The target is the FlgD/Vpr Ig-like domain-containing protein from Poribacteria bacterium.

Target sequence: MDKIQALDSANLKPDSLTCQPRVFSPKGNAFSTHTTISFTLDQPANVSVKVYNVAGQLVEWMAQQQTFSSGKQAIRWNGRDSDGEVVATGLYIVTVTVGDQRQDKVVNVWNH

Starting nanobody, numbered sequentially along the chain: QVQLVESGGGLVQAGGSLRLSCAASGYTSSIETTGWYRQAPGKERELVAGILFRNDSTYYADSVKGRFTISRDNAKNTVYLQMNSLKPEDTAVYYCAALAEIGTPSVYWGQGTQVTVSS

Predicted structure:
């Protein structure tokens, strides 16, 4: 549902951003191949979901002002950048933004 | 919360060795991984070596394989980076970072320790 005119009234529930699992392996060894990014909205909203590396460079823009329903929402990151390449082992910052509201969570991609 | 303190940096001639320590205190049982990152002047911060606490699996950047060894001492809550055969291009500020599983925002960084390798 697209409610652009109501974007500033929507709330990203405080402390609702989770990434599970926090350590994962896109190449599929002993770990999950993805992380599930979850967050909660009080009403439908346009959401941006971005992944950055520790240098502050954008790795992937998973949702670009994409409309999500109210309630608990989820999107998966498979540890690949915008070119489809598996990112290097290391820490990555997942950022969820709704209007001027932002939450971050750090995950670790582990390529054996 | 977790606090990390690096030590062991300094000035060393090329070909020399240093051992860095990353001592963790606070709620250390929640740590899943620890990594050593470095940032040279004018360069991006990069992962050099990492250790996964679950099974002690290790990771090394290609530029340091065979020269650097990451290890840990669970009794002391300390992770080490043994750096051998040092080169001038290893000059950087070295940071340890810990990813903790539970609670709040949950990557913790040390303050950094300078390593300078002269010819």
């Amino acid at each position: 549902m697209d409610k652009i005119q109501a974007l500033d009234s929507a709330n990203l529930k405080p402390d609702s951003l989770t990434c599970q699992p926090r350590v994962f392996s896109p190449k599929g060894n002993a770990f999950s191949t993805h992380t599930t990014i979850s967050f909660t909205l009080d009403q439908p909203a346009n959401v941006s979901v971005k992944v950055y590396n520790v240098a502050g460079q954008l790795v992937e823009w998973m949702a670009q002002q994409q409309t999500f329903s109210s309630g608990k929402q989820a999107i998966r990151w498979n540890g690949r950048d915008s070119d489809g390449e598996v990112v290097a082992t290391g820490l990555y910052i997942v950022t969820v933004t709704v209007g001027d509201q932002r939450q971050d969570k750090v995950v670790n991609v582990w390529n054996h | 919360q977790v606090q990390l303190v690096e030590s062991g940096g300094g000035l060393v001639q090329a070909g020399g060795s240093l051992r860095l320590s990353c001592a963790a205190s606070g709620y250390t049982s929640s740590i899943e991984t620890t990594g050593w990152y470095r940032q040279a002047p004018g360069k991006e911060r990069e992962l050099v070596a990492g250790i996964l606490f679950r099974n002690d699996s290790t990771y090394y950047a290609d530029s340091v394989k065979g020269r650097f060894t990451i290890s840990r001492d669970n009794a002391k809550n300390t992770v080490y980076l043994q750096m051998n055969s040092l080169k001038p291009e290893d000059t950087a500020v070295y940071y340890c970072a810990a990813l903790a599983e539970i609670g709040t925002p949950s990557v913790y960084w040390g303050q950094g320790t300078q390593v300078t390798v002269s010819s």

All structures and outcomes here are computed predictions, and none has been checked by experiment.

Trial 1. If S to P at position 106 is introduced, the predicted verdict for binding is a large impairment. S106, in the binder's CDR3, hydrogen-bonds to target R22. Proline removes the hydroxyl and constrains the backbone, either of which may matter, but the variant cannot be placed reliably on the target. The starting design remains the running best.

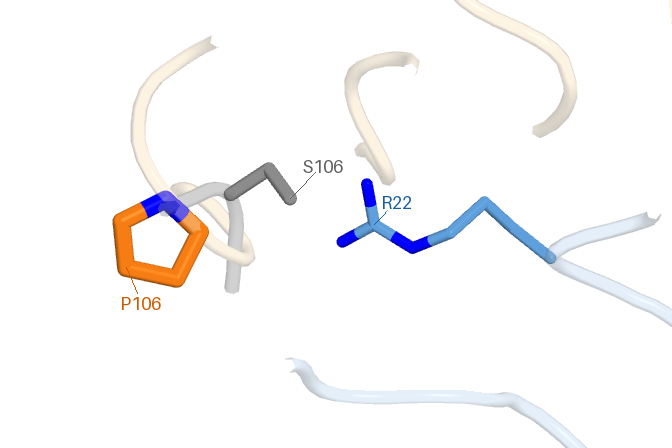
S to P at position 106 beside target R22, with the old side chain in gray, the new one in orange and target residues in blue. These views use one predicted model apiece and draw its polar contacts as dashes; the text counts only contacts that most of the models share.

Trial 2. Should the binder carry L to F at position 99 and G to Y at position 103, its predicted affinity falls sharply. Within CDR3, L99 rests against target R22, L91, V106 and N108, while G103 has no lasting contact. Two added rings may crowd the loop, but the binding geometry is uncertain and neither replacement can be blamed alone. Both are dropped.

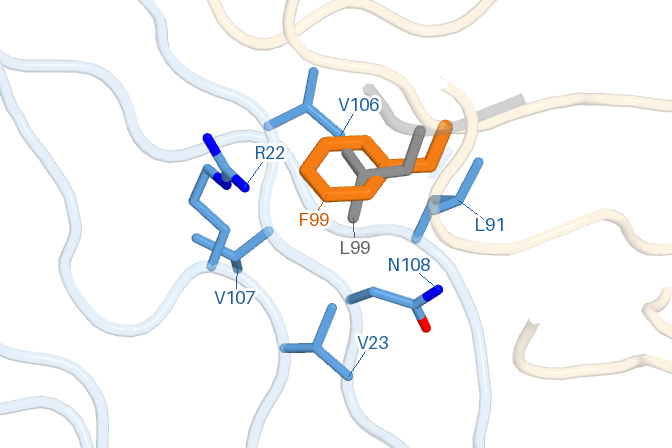
L to F at position 99, with target residues including R22, L91, V106 and N108.

Trial 3. The model says S to N at position 57 with G to P at position 103 greatly weakens the interface. S57 in CDR2 only grazes target W110, and G103 has no regular partner. With no trustworthy structure for the variant, the contacts do not explain the loss, and the pair is discarded.

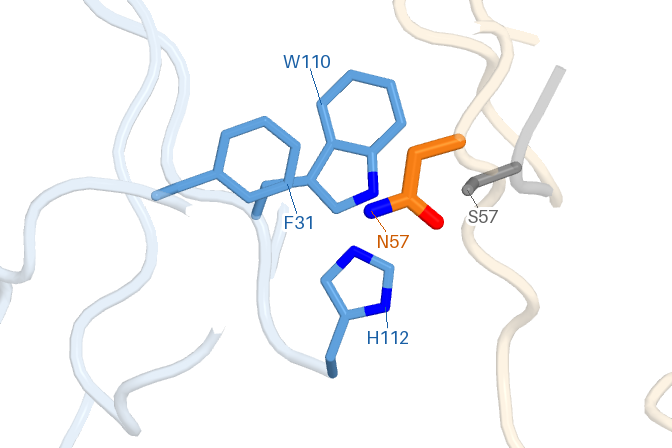
S to N at position 57, with target F31, W110 and H112.

Trial 4. With S to G at position 106, the predicted verdict is a large improvement. The hydrogen bond to target R22 now comes from the glycine backbone. Nearby, binder G103 gains a backbone hydrogen bond to target K105, and binder P105 settles against target D104 and K105. In CDR1, E32 loses contact with target V23, and T33 with target W110. Glycine probably lets CDR3 lie closer along the target strand, outweighing those losses. This design becomes the running best.

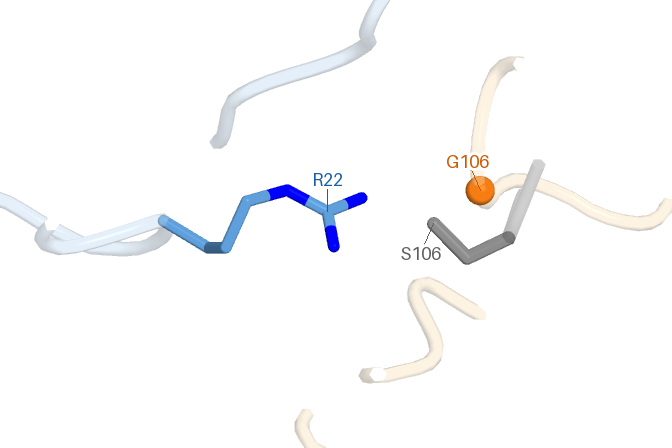
S to G at position 106, with target R22.

Trial 5. Should the binder carry T to Y at position 58 and G to E at position 106, its expected affinity drops steeply. Position 58 in CDR2 only brushes target W110 and H112, before and after. E106 loses the bond to target R22 despite its complementary charge. Binder G103 also loses its bond to target K105, and binder P105 its backbone pairing and packing with target V106, although binder V107 gains target L91. These shifts suggest trouble at position 106, but that replacement is not tested alone. Neither is kept.

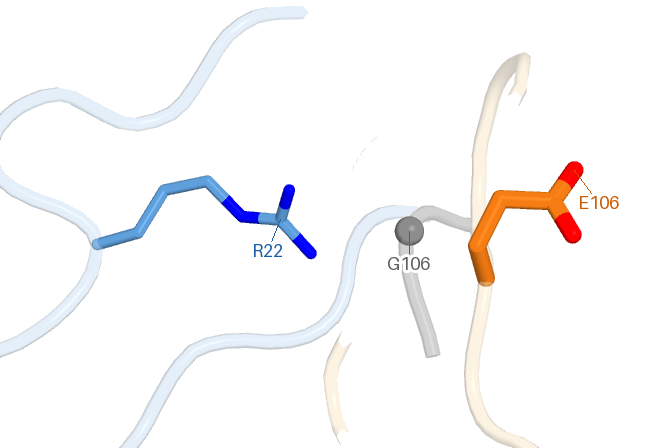
G to E at position 106, with target R22.

Trial 6. The model says T to W at position 33 strengthens the interface. T33 in CDR1 hydrogen-bonds to target N108. Tryptophan gives up that bond and lies across target L91, N108 and W110, while framework Y37 picks up contact with target V54. Covering this largely hydrophobic patch with a broad ring appears to be worth more than the polar contact. W33 joins G106 in the running best.

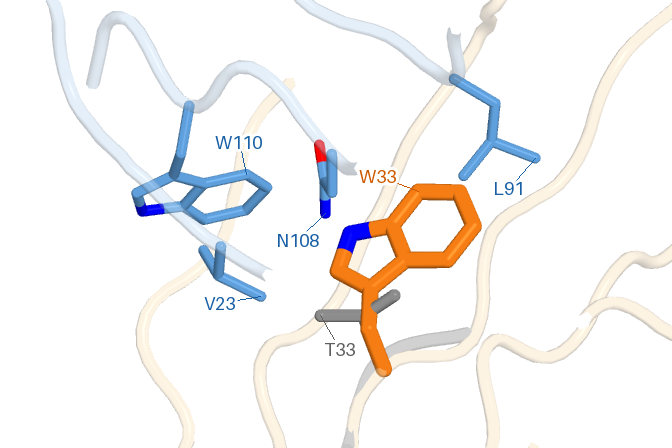
T to W at position 33, with target V23, L91, N108 and W110.

Trial 7. If E to Y at position 32 is introduced, binding is predicted to suffer badly. In the running best, E32 of CDR1 forms a salt bridge with target R22. Tyrosine still hydrogen-bonds to R22 and leans on both it and target V23, but it is uncharged. The added packing apparently cannot make up for the lost charge pairing, and E32 stays.

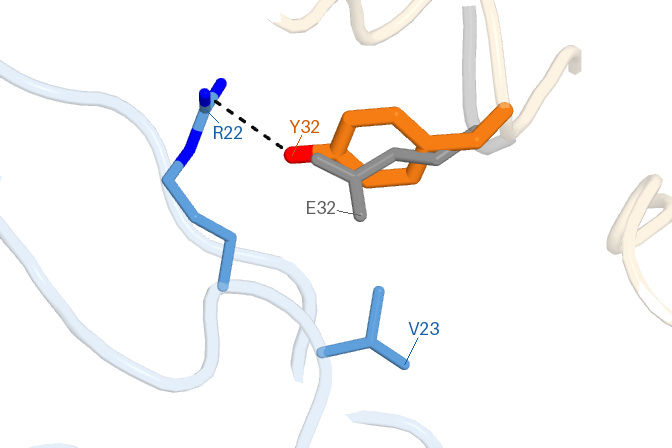
E to Y at position 32, with target R22 and V23.

Trial 8. Should the binder carry G to Y at position 106, its computed affinity falls far below that of the running best. Tyrosine finds no stable partner, and the backbone bond to target R22 disappears. As in trial 5, binder G103 releases target K105 and binder P105 releases target V106, while binder V107 gains target L91. A single replacement here thus seems enough to pull CDR3 off the strand. G106 is retained.

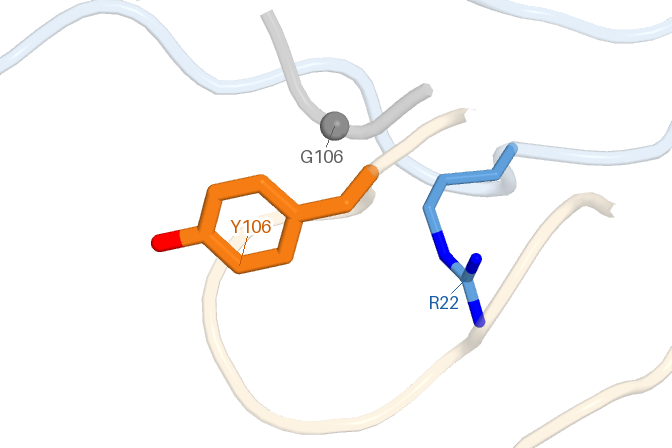
G to Y at position 106, with target R22.

Trial 9. According to the model, G to V at position 106 severely weakens the interface. No dependable bound structure emerges, so the fate of the backbone bond to target R22 is unknown. Since serine also does much worse than glycine, the position probably lacks room for a side chain or needs a backbone shape that glycine adopts most easily. The running best is unchanged.

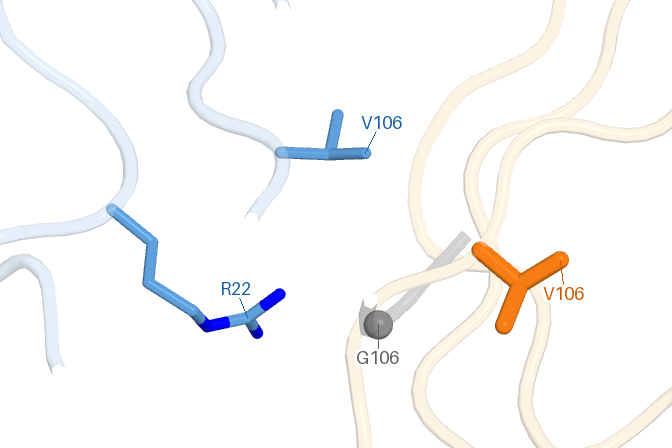
G to V at position 106, with target R22 and V106.

Trial 10. If A to I at position 97 is introduced, the computed verdict is a large impairment. A97, at the base of CDR3, hardly reaches target L91, whereas isoleucine sits against it. That hydrophobic contact does not account for the result. The branched side chain may crowd its neighbours in the binder, and alanine stays.

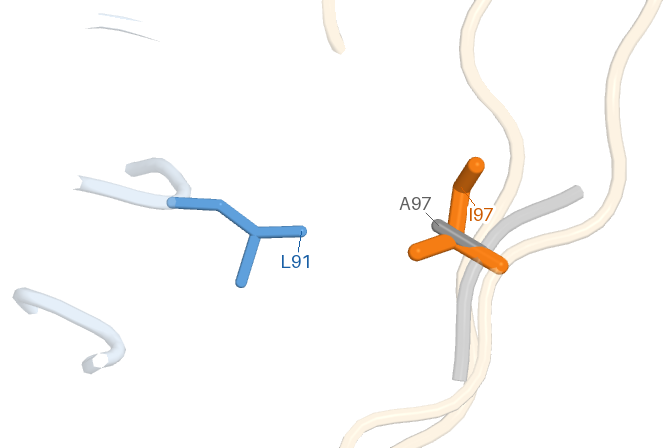
A to I at position 97, with target L91.

Trial 11. With R to K at position 54 and Y to Q at position 59, both in CDR2, predicted affinity falls sharply. Lysine keeps the charge of R54 but loses its contact with target F31. Y59 lies against target T89 and W110, of which glutamine retains only W110. Binder W33 also loses target N108 and W110, and binder Y37 loses target V54. Thinner packing is the likely cause, though the two replacements cannot be separated. Both are rejected.

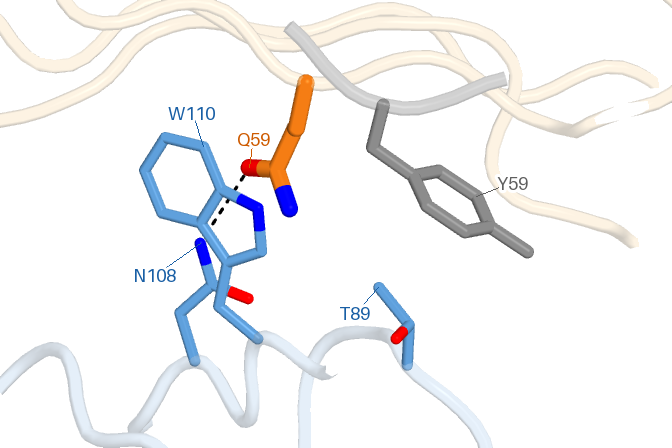
Y to Q at position 59, with target T89, N108 and W110.

Trial 12. The model says W to Y at position 33 with A to V at position 97 weakens the interface. Tyrosine still covers target L91 and W110 but no longer reaches N108, while valine makes fuller contact with L91 than alanine does. The smaller ring, the extra bulk at position 97, or both may be responsible. The running best keeps W33 and A97.

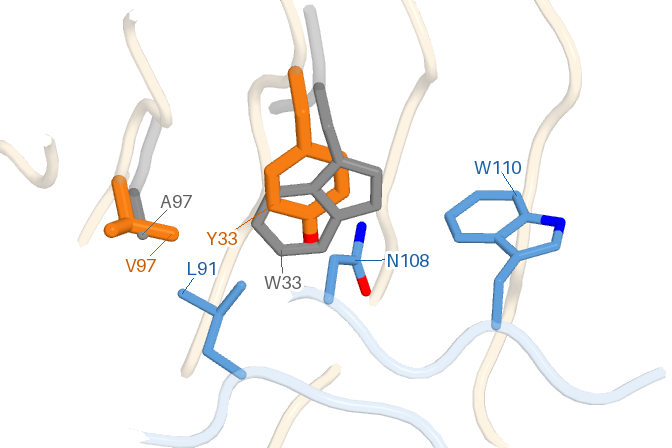
W to Y at position 33 and A to V at position 97, with target L91, N108 and W110.

Trial 13. If W to N at position 33 is introduced, the expected result is much poorer binding. Asparagine hydrogen-bonds to target N108, as threonine does in the starting design, but gives up the ring's packing against target L91, N108 and W110. Framework Y37 and W109 also lose target V54. This supports the view that the patch rewards coverage over a hydrogen bond, and W33 stays.

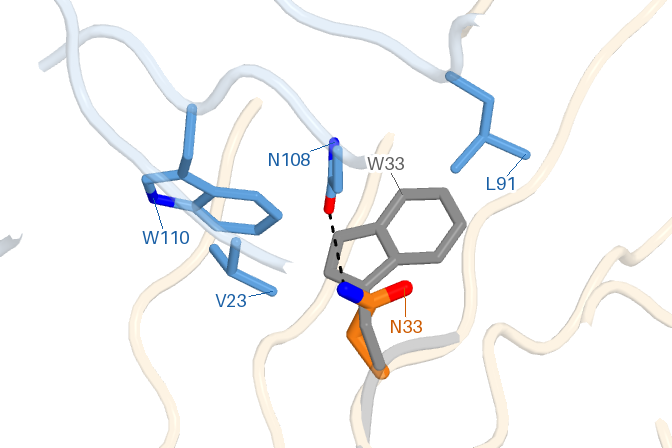
W to N at position 33, with target V23, L91, N108 and W110.

Trial 14. Should the binder carry L to Y at position 52, its modelled affinity falls. L52 in CDR2 nestles among target V23, F31 and W110, and tyrosine loses F31. Binder E32 gains packing with target R22 and binder S57 with target W110, but framework Y37 and W109 part from target V54. The longer, polar-tipped ring may fit this hydrophobic cluster less well and shift the binder. Leucine is retained.

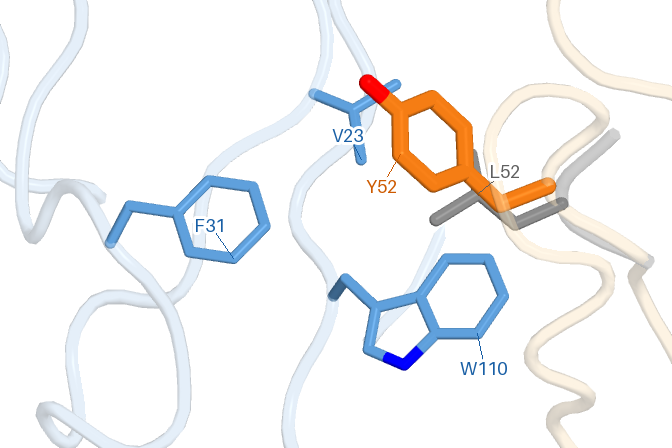
L to Y at position 52, with target V23, F31 and W110.

Trial 15. The model says Y to V at position 59 greatly weakens the interface. Both side chains touch target T89 and W110, so the partners alone do not explain the drop. A short, branched side chain may cover them less fully than a flat ring. The replacement is not kept.

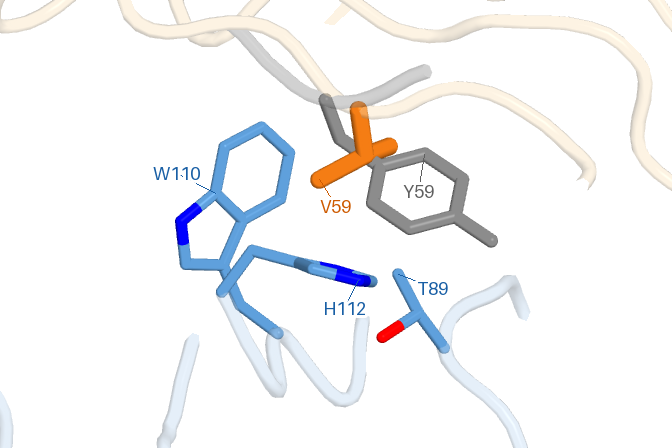
Y to V at position 59, with target T89, W110 and H112.

Trial 16. If Y to H at position 59 and T to G at position 104 are introduced, the predicted verdict is improvement. Histidine keeps a ring against target T89 and W110. In CDR3, T104 only skims target D15 and D104, whereas G104 makes a backbone hydrogen bond to target K105 as binder G103 loses its own. Binder P105 gains a backbone bond to target R22 and sheds its packing against target K105 and V106. Either replacement may supply the gain, and both enter the running best.

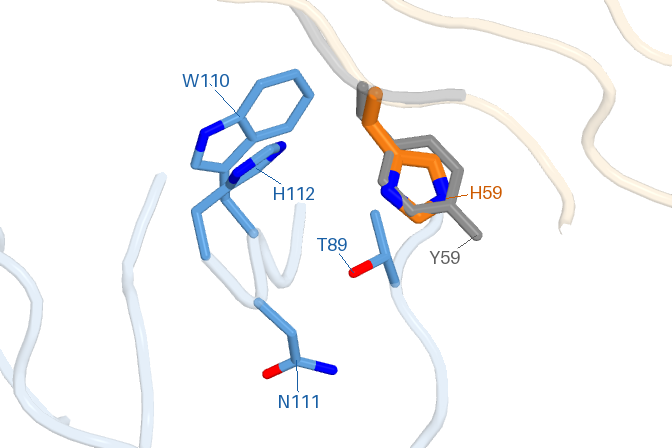
Y to H at position 59, with target T89, W110, N111 and H112.

The best design overall comes from trial 16 and carries T to W at position 33, Y to H at position 59, T to G at position 104 and S to G at position 106. It is predicted to bind far better than the start, with a confidently modelled interface.

Final sequence: QVQLVESGGGLVQAGGSLRLSCAASGYTSSIEWTGWYRQAPGKERELVAGILFRNDSTHYADSVKGRFTISRDNAKNTVYLQMNSLKPEDTAVYYCAALAEIGGPGVYWGQGTQVTVSS

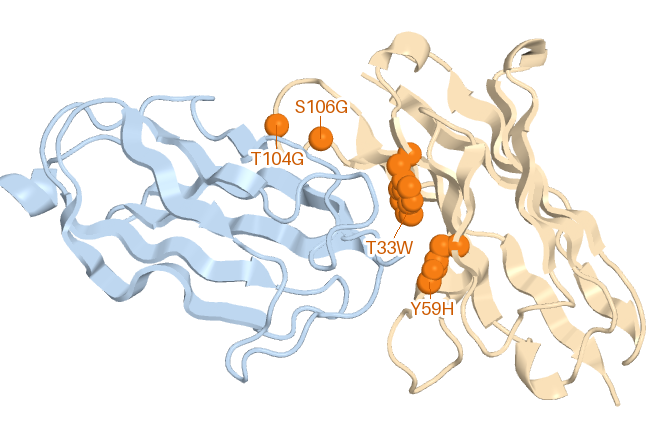
The whole final complex, with the target in pale blue, the binder in pale orange and the side chains that differ from the start as orange spheres.

The predictions favor a CDR3 that uses its backbone, at binder positions 100 and 104 to 106, to hydrogen-bond to target R22, K105 and V106. Glycine is strongly preferred at binder position 106, and glycine at 104 is favored in combination with H59. Binder L99 and V107 add aliphatic packing against target V106.

Around target W110, the predictions favor tryptophan at binder position 33, leucine at 52 and a flat ring at 59, with R54 resting on target F31. Glutamate is preferred to tyrosine at binder position 32, although its salt bridge is not among the final design's main contacts. Framework Y37, E44, L47 and W109, none of them varied, complete the interface against target V54, A55, Q57, T89 and L91.

On the binder, the predictions argue against any side chain tried at position 106, small polar residues at 33, tyrosine at 52, valine at 59 and added bulk at 97, even where the replacement creates a new contact.